The target was a DUF937 domain-containing protein from Microvirga.

Target sequence: MYGPSASSIDPSSPIAVAVGALLTSRGGKEHGEGLRQLLDRFIHCGHGAIAQSWVGLGDNQPVTPNHLEEALGPATIYALARQSGLPSQELLTELSRHLPGIVDKLTPLGQVPDAHKTHQPPEP

Starting nanobody, numbered sequentially along the chain: QVQLVESGGALVQPGGSLRLSCAASGFTFRNEKVRWYRQAPGKEREWVAGMSGLGILTSYEDSVKGRFTISRDDARNTVYLQMNSLKPEDTAVYYCNVFLTRSYWGQGTQVTVSS

The predicted pose of the binder on its target:
């Protein structure tokens, strides 16, 4: 789940539930770990550039339901569909529509939050 | 409601300068990434510049590096694109963009660089 904004998504909506579930890492309360795991999934399936574009400052690249199916895999898709109440096809369509902007909003510094950022360089 | 309004577009001569503004309402501009795009006639819209949520990091498309500067005034809830050394190929409608629950765009502002 991401934080509120002036144009916040209804937190009880199926897509908000699905995104919250997707970005909550196993056993963790830090959304940075769930986001890092998501990016790793995209990297692993060969679509890392798409997902990394959402984090950076350049053009946000679109993602298709097919890209999401490849990155998430069937077990994750079925779990999210069950938790959100959306059929799997609709879930993938809704994720493809909303996920780039949500990741973009969760990474305002242009990078994924790092658990050991005490060695981060000084702000430019 | 979320709204973005671009302004400052004009007709200028090559080598001239313009400053575009993007005024936002309906959300807190602070802590949001902001991007500028442009679309020339007959071309696809292309990314021009981006700024991180705190305004510390910026990035530019290669053809505008050193000529364009994105900046932010959080007190006025406004983002700017300073465009110097303008060239005819910079002629386009310029849009600002934020991603909140979805992508939001302004109406665009026309920049024309012509002798």
């Amino acid at each position: 789940m991401y934080g509120p904004s002036a144009s916040s998504i209804d937190p009880s909506s199926p897509i908000a539930v699905a995104v919250g579930a997707l970005l909550t890492s196993r056993g963790g309360k830090e959304h940075g770990e769930g986001l890092r795991q998501l990016l790793d999934r995209f990297i692993h399936c060969g679509h890392g550039a798409i997902a990394q574009s959402w984090v950076g400052l350049g053009d946000n690249q679109p993602v298709t339901p097919n890209h999401l199916e490849e990155a998430l895999g069937p077990a994750t898709i079925y779990a999210l569909a069950r938790q959100s109440g959306l059929p799997s096809q609709e879930l993938l369509t809704e994720l493809s529509r909303h996920l780039p902007g949500i990741v973009d909003k969760l990474t305002p510094l242009g990078q994924v939050p790092d658990a050991h950022k005490t060695h981060q360089p000084p702000e430019p | 409601q979320v709204q973005l309004v671009e302004s400052g577009g004009a007709l200028v001569q090559p080598g001239g300068s313009l400053r575009l503004s993007c005024a936002a309402s309906g959300f807190t501009f602070r802590n949001e990434k902001v991007r500028w795009y442009r679309q020339a006639p007959g071309k696809e819209r292309e990314w021009v510049a981006g700024m991180s949520g705190l305004g510390i990091l910026t990035s530019y498309e290669d053809s505008v590096k050193g000529r364009f500067t994105i900046s932010r005034d959080d007190a006025r809830n406004t983002v700017y694109l300073q465009m110097n050394s303008l060239k005819p190929e910079d002629t386009a409608v310029y849009y600002c963009n934020v991603f909140l629950t979805r992508s939001y765009w302004g109406q665009g502002t026309q920049v024309t660089v012509s002798s």

None of these binders was made or tested, so every structure and binding effect is a prediction.

## F99Q

Phe99, in the binder's CDR3 loop, lay against target residues Asn60, Pro100, Gly101 and Asp104. Replacing it with glutamine gave a far better predicted binder, which became the baseline.

Gln99 kept only the contacts with Gly101 and Asp104, while the binder's Lys33 gained a hydrogen bond to the Asp104 backbone. A polar amide probably suited this charged neighborhood better than an aromatic ring.

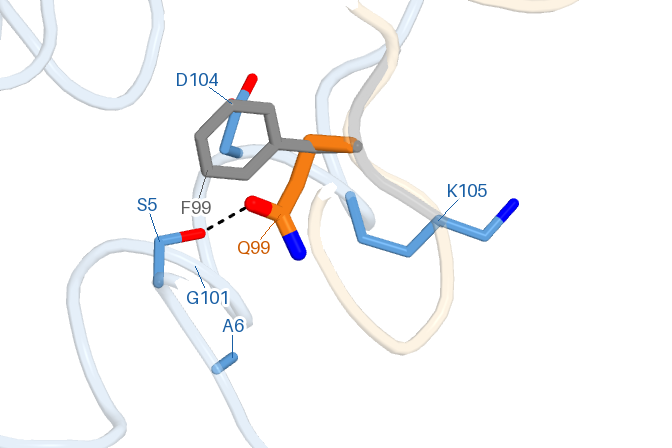
F99Q near target Gly101 and Asp104, with the old side chain overlaid in gray, the new one in orange and target residues in blue. Each close-up shows one of several predicted models, with close polar atoms joined by dashes; the text goes by what most predictions agree on, which may be fewer bonds.

## I56Y+Q99K

The binder's Ile56, in CDR2, had no lasting contact with the target, whereas Gln99 rested on target Gly101 and Asp104. The calculation disfavored this pair.

The pose shifted, Tyr56 found no steady partner, and Lys99 touched only Asp104, without forming a salt bridge. Lysine may have fitted less well, though either mutation could have been responsible.

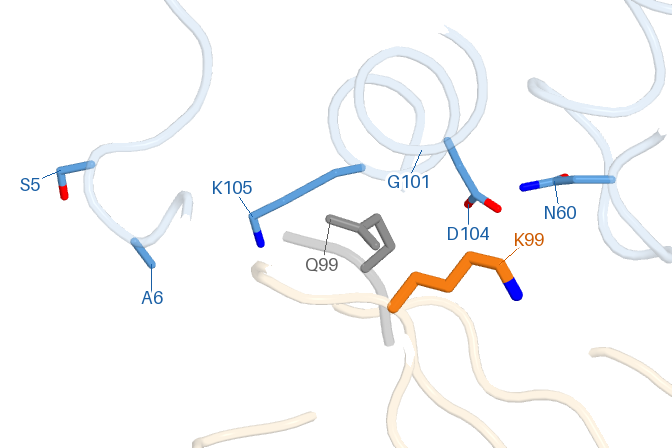
Q99K beside target Gly101, Asp104 and Lys105.

## R35Y+M51I

Arg35, in the binder's CDR1, hydrogen-bonded to target Asn60 and the backbone of Gly56, Leu57 and Gly58, and formed a salt bridge with Asp104. Met51, in CDR2, only grazed target Leu57. The variant was far less likely to bind, by the model.

No reliable binding pose emerged. Tyrosine cannot reproduce arginine's charge and fan of hydrogen bonds, making R35Y the likelier cause.

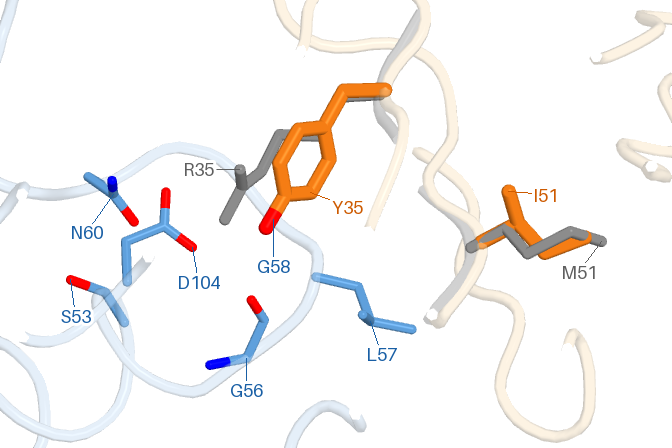
R35Y+M51I laid onto the baseline pose, near target Gly56, Leu57, Gly58 and Asp104.

## K33W

The binder's Lys33, in CDR1, paired with target Asp104 and hydrogen-bonded to the backbone of Trp54, Val55, Gly56, Asp104 and Thr107. With tryptophan there, the modelled interface deteriorated sharply.

The binder could no longer be placed with confidence. A site lined with oxygen atoms suits lysine's compact, positive tip and presumably could not accept a broad, neutral ring.

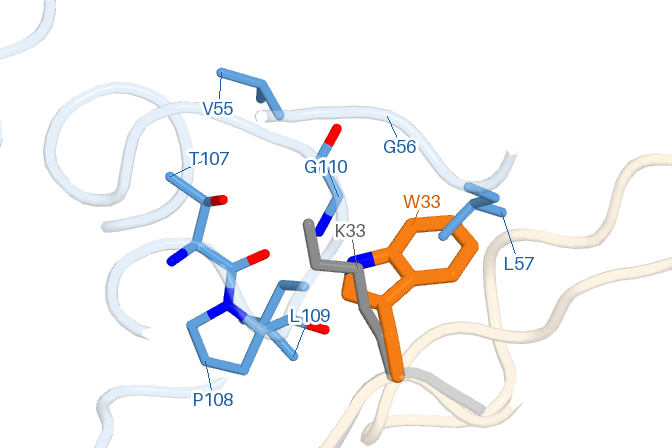
K33W laid onto the baseline pose, among target Val55, Gly56, Thr107 and Pro108.

## G53A+L57R

In CDR2, Gly53 shared a backbone hydrogen bond with target Pro108, and the binder's Leu57 brushed the target's Leu57, Leu109 and Gln111. The predicted effect was positive, and both mutations joined the baseline.

Ala53 kept the backbone bond and also nestled against Pro108, while Arg57 hydrogen-bonded to the target backbone at Leu109 and Gly110. Either addition, or both, may have improved the hold on this loop.

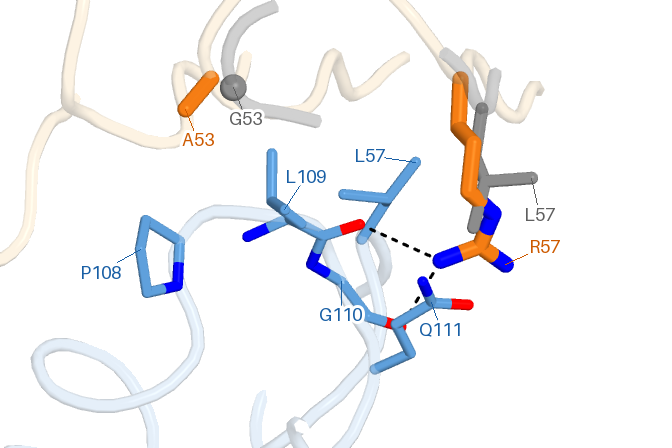
G53A+L57R along target Pro108, Leu109, Gly110 and Gln111.

## Q99W

Tryptophan replaced the binder's Gln99, which sat against target Gly101 and Asp104. The result was a poorer predicted binder.

Trp99 retained both contacts and reached target Asn60 as well. As with phenylalanine, covering more surface did not help, perhaps because the ring shielded polar groups from water without satisfying them.

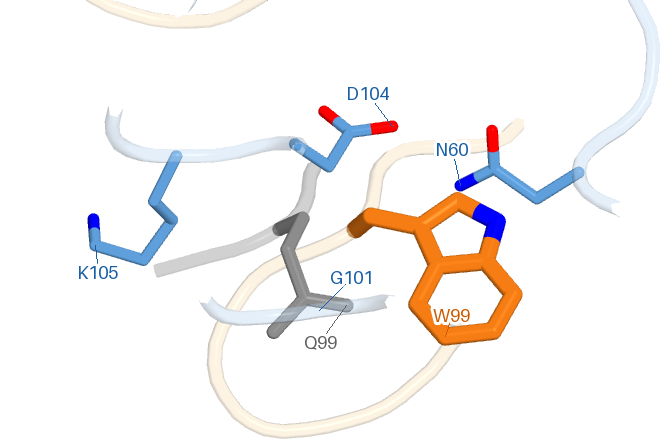
Q99W next to target Asn60, Gly101 and Asp104.

## G50F+L100D

Gly50 in CDR2 lightly touched target Leu57, and Leu100 in CDR3 skimmed target Lys105. This variant was strongly disfavored by the calculation.

It yielded no trustworthy pose, so there was no evidence that Asp100 paired with Lys105. Phenylalanine may have been too large for glycine's place, although its effect was not isolated.

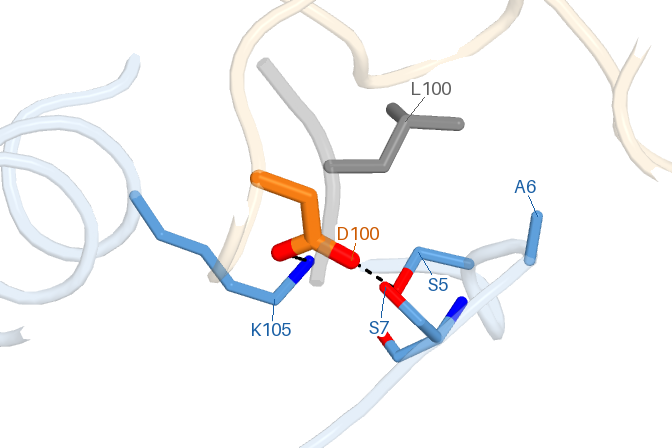
L100D with target Ser5, Ala6, Ser7 and Lys105.

## R35G

This mutation removed the binder side chain that linked the target's Gly56–Gly58 backbone to Asp104. Binding became much less likely, by the model.

The prediction settled on no convincing complex. With nothing else changed, the loss traced to position 35, probably through its missing hydrogen bonds and salt bridge.

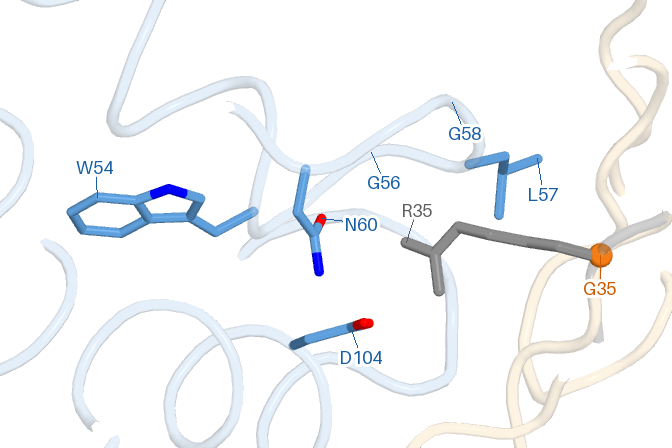
R35G laid onto the baseline pose, facing target Gly56, Leu57, Gly58 and Asp104.

## G50K+S52G

Both mutations fell in CDR2, where Gly50 just reached target Leu57 and Ser52 leaned on target Leu109. Their predicted effect was strongly negative.

No dependable pose was found. Lysine, like phenylalanine before it, may have crowded position 50, but a glycine at 52 could also have loosened the loop.

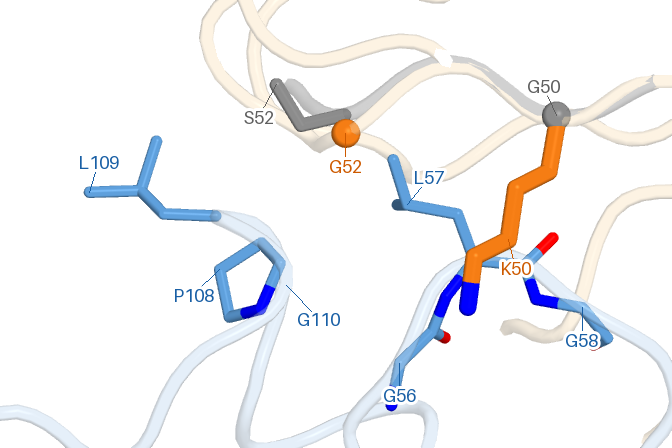
G50K+S52G laid onto the baseline pose, near target Leu57 and Leu109.

## R35Q+Y104S

The binder's Arg35 engaged the target's Gly56–Gly58 loop and Asp104, while Tyr104 in CDR3 had no steady target contact. Mutating both produced a far poorer predicted binder.

Its placement was uncertain. Glutamine can donate hydrogen bonds but lacks arginine's reach and charge, a likely explanation given R35G, though Y104S may have contributed.

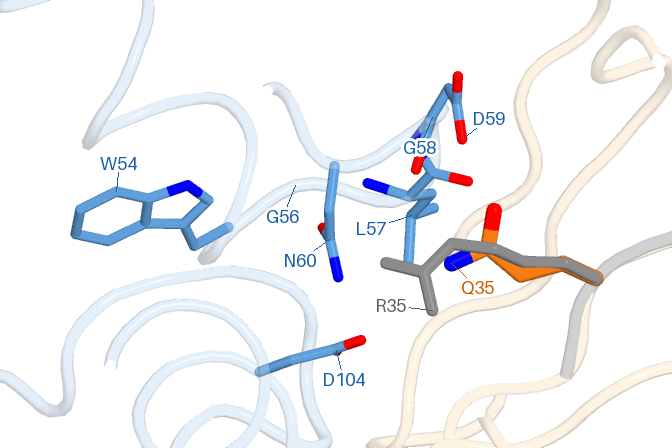
R35Q laid onto the baseline pose, near target Gly56, Gly58, Asn60 and Asp104.

## L54F

Leu54, in CDR2, rested against target Leu109. Phenylalanine left predicted binding about the same, and the baseline kept leucine.

Phe54 touched Leu109 and extended to Pro121 and Pro122 near the target's C-terminus. Those extra contacts seemed to be worth little, possibly because chain ends are often mobile.

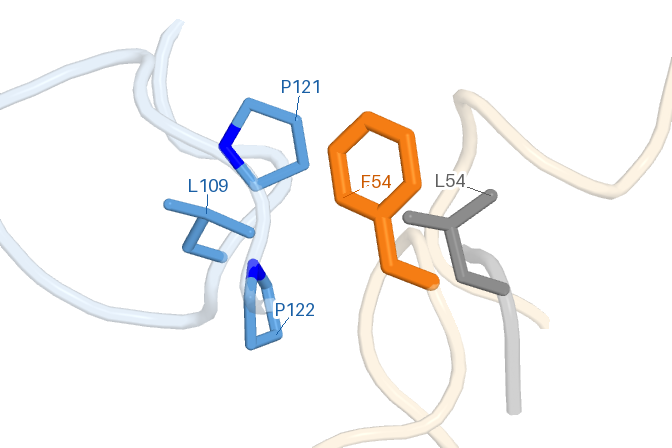
L54F with target Leu109, Pro121 and Pro122.

## L54G+T101D

Here the binder's Leu54, against target Leu109, changed together with CDR3's Thr101, which grazed target Ser8. The modelled interface improved, and both mutations were carried forward.

Gly54 made no steady contact, and Asp101 still only grazed Ser8, so the contacts did not explain the gain. Glycine may have eased the CDR2 turn, or the added negative charge may have helped.

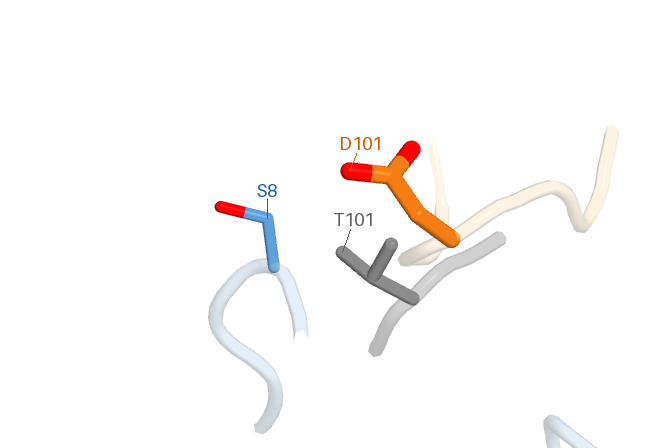
T101D beside target Ser8.

## A53V+T58M

In CDR2, Ala53 met target Pro108 through packing and a backbone hydrogen bond, and Thr58 brushed target Leu57. The variant was less likely to bind, by the model.

Both new residues kept those contacts, while the binder's Lys33 shifted its packing from target Thr107 to Asp104. Branched valine may have fitted awkwardly, but the contacts offered no clear cause.

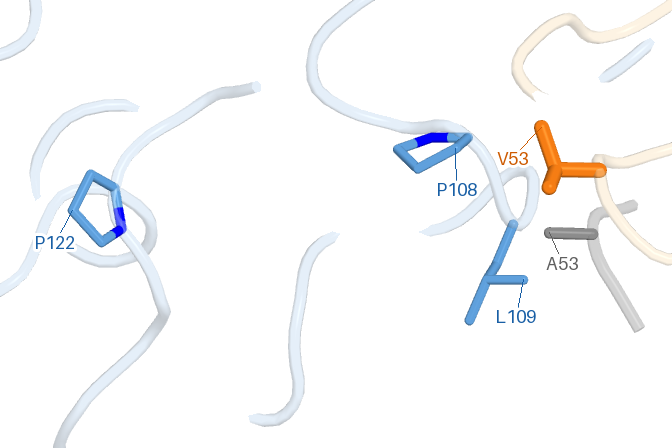
A53V near target Pro108 and Leu109.

## S52A

The binder's Ser52, which lay against target Leu109, became alanine. The calculation showed no real preference, so serine stayed.

Ala52 touched both Leu109 and Leu57 of the target. The hydroxyl was apparently dispensable, with either small side chain filling the space.

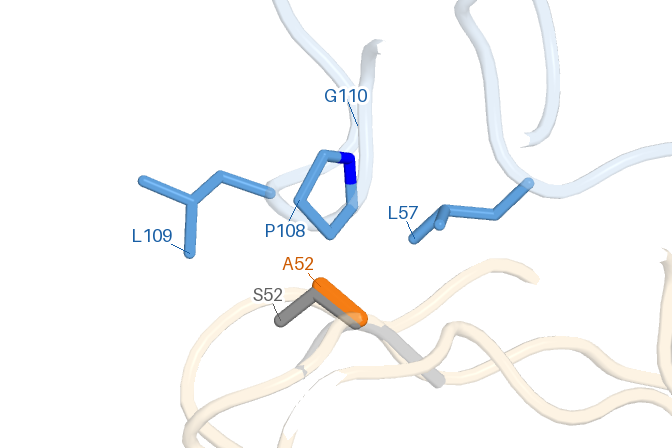
S52A with target Leu57 and Leu109.

## R30V+E32L

In CDR1, Arg30 had no stable target partner, while Glu32 formed a salt bridge with target Lys105. With these mutations, the modelled interface deteriorated.

Neither Val30 nor Leu32 made a steady contact. Losing the charge pair was the simplest explanation, although an effect of R30V could not be excluded.

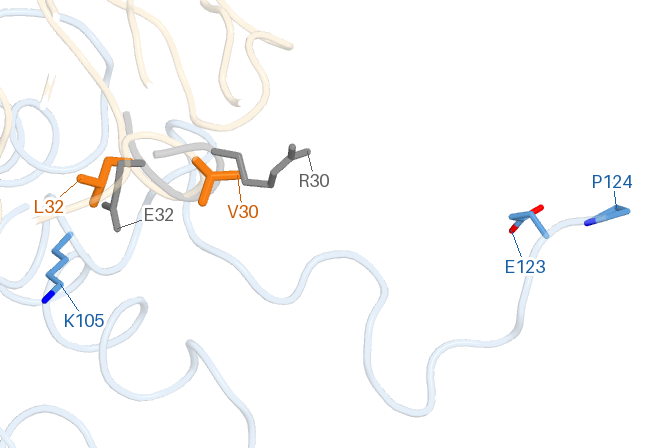
R30V+E32L with target Lys105, Glu123 and Pro124.

## N31Y+Q99W

Asn31 in CDR1 made glancing contact with target Pro108, and the binder's Gln99 sat on target Gly101 and Asp104. The calculation heavily disfavored this combination.

Tyr31 only skimmed target Pro108 and Glu123, and Trp99 kept glutamine's partners. Q99W had already been unfavorable alone, and N31Y may have added to the cost, but the contacts did not explain so large a drop.

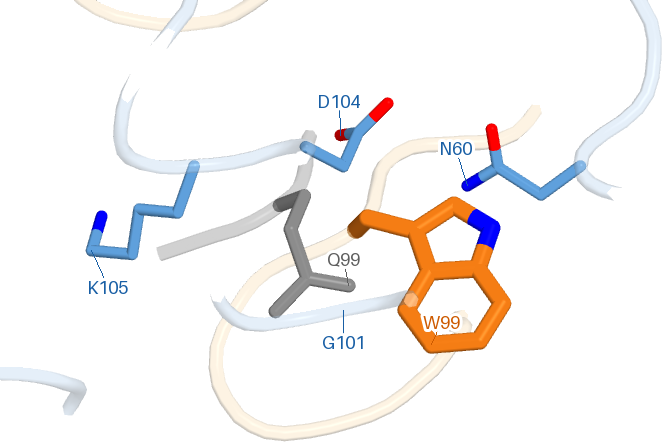
Q99W among target Asn60, Gly101, Asp104 and Lys105.

## E32K+S59V

The binder's Glu32 paired with target Lys105, and Ser59 in CDR2 lay against target Leu57. This variant was a much poorer predicted binder.

Val59 still touched Leu57, but Lys32 had no steady contact, and the binder's Arg35 lost its hydrogen bond to the target's Leu57 backbone. Reversing the charge at 32 plausibly turned attraction into repulsion, though valine's share was unknown.

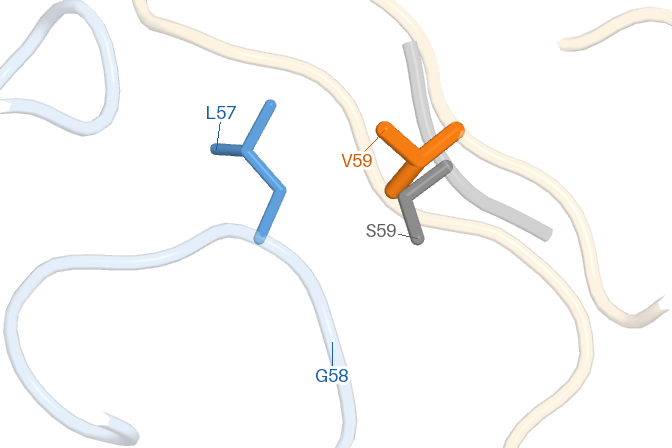
S59V beside target Leu57 and Gly58.

## What this target wants

The best design carried G53A+L54G+L57R+Q99's founding mutation, F99Q, along with T101D, and was a far better predicted binder than the start, with a confidently modelled interface.

Final sequence: QVQLVESGGALVQPGGSLRLSCAASGFTFRNEKVRWYRQAPGKEREWVAGMSAGGIRTSYEDSVKGRFTISRDDARNTVYLQMNSLKPEDTAVYYCNVQLDRSYWGQGTQVTVSS

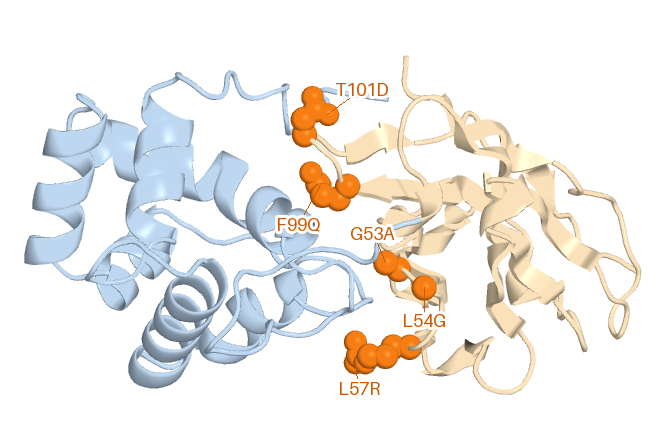
The final complex, with the target in pale blue, the binder in pale orange and the mutated side chains as orange spheres.

The predictions favored a binder built around Lys33 and Arg35, whose positive side chains paired with target Asp104 and hydrogen-bonded to the backbone around target Gly56. Beside them, an acidic residue at 32 complemented target Lys105. The framework's Tyr37 and Trp47 covered the target's Leu57–Asp59 stretch, though neither was varied.

At binder position 99, neutral, polar glutamine was preferred to aromatic rings. Along the target's Pro108–Gly110 loop, the favored CDR2 had serine or alanine at 52, alanine at 53 and arginine at 57 to bond with the backbone. Ala53 and Arg57 were assessed only as a pair, as were Gly54 and Asp101.

The calculations argued against replacing Lys33 or Arg35 and, less directly, against removing the negative charge at 32 or putting a large side chain at 50. Aromatic bulk at 54 or 99 reached more of the target without improving predicted binding.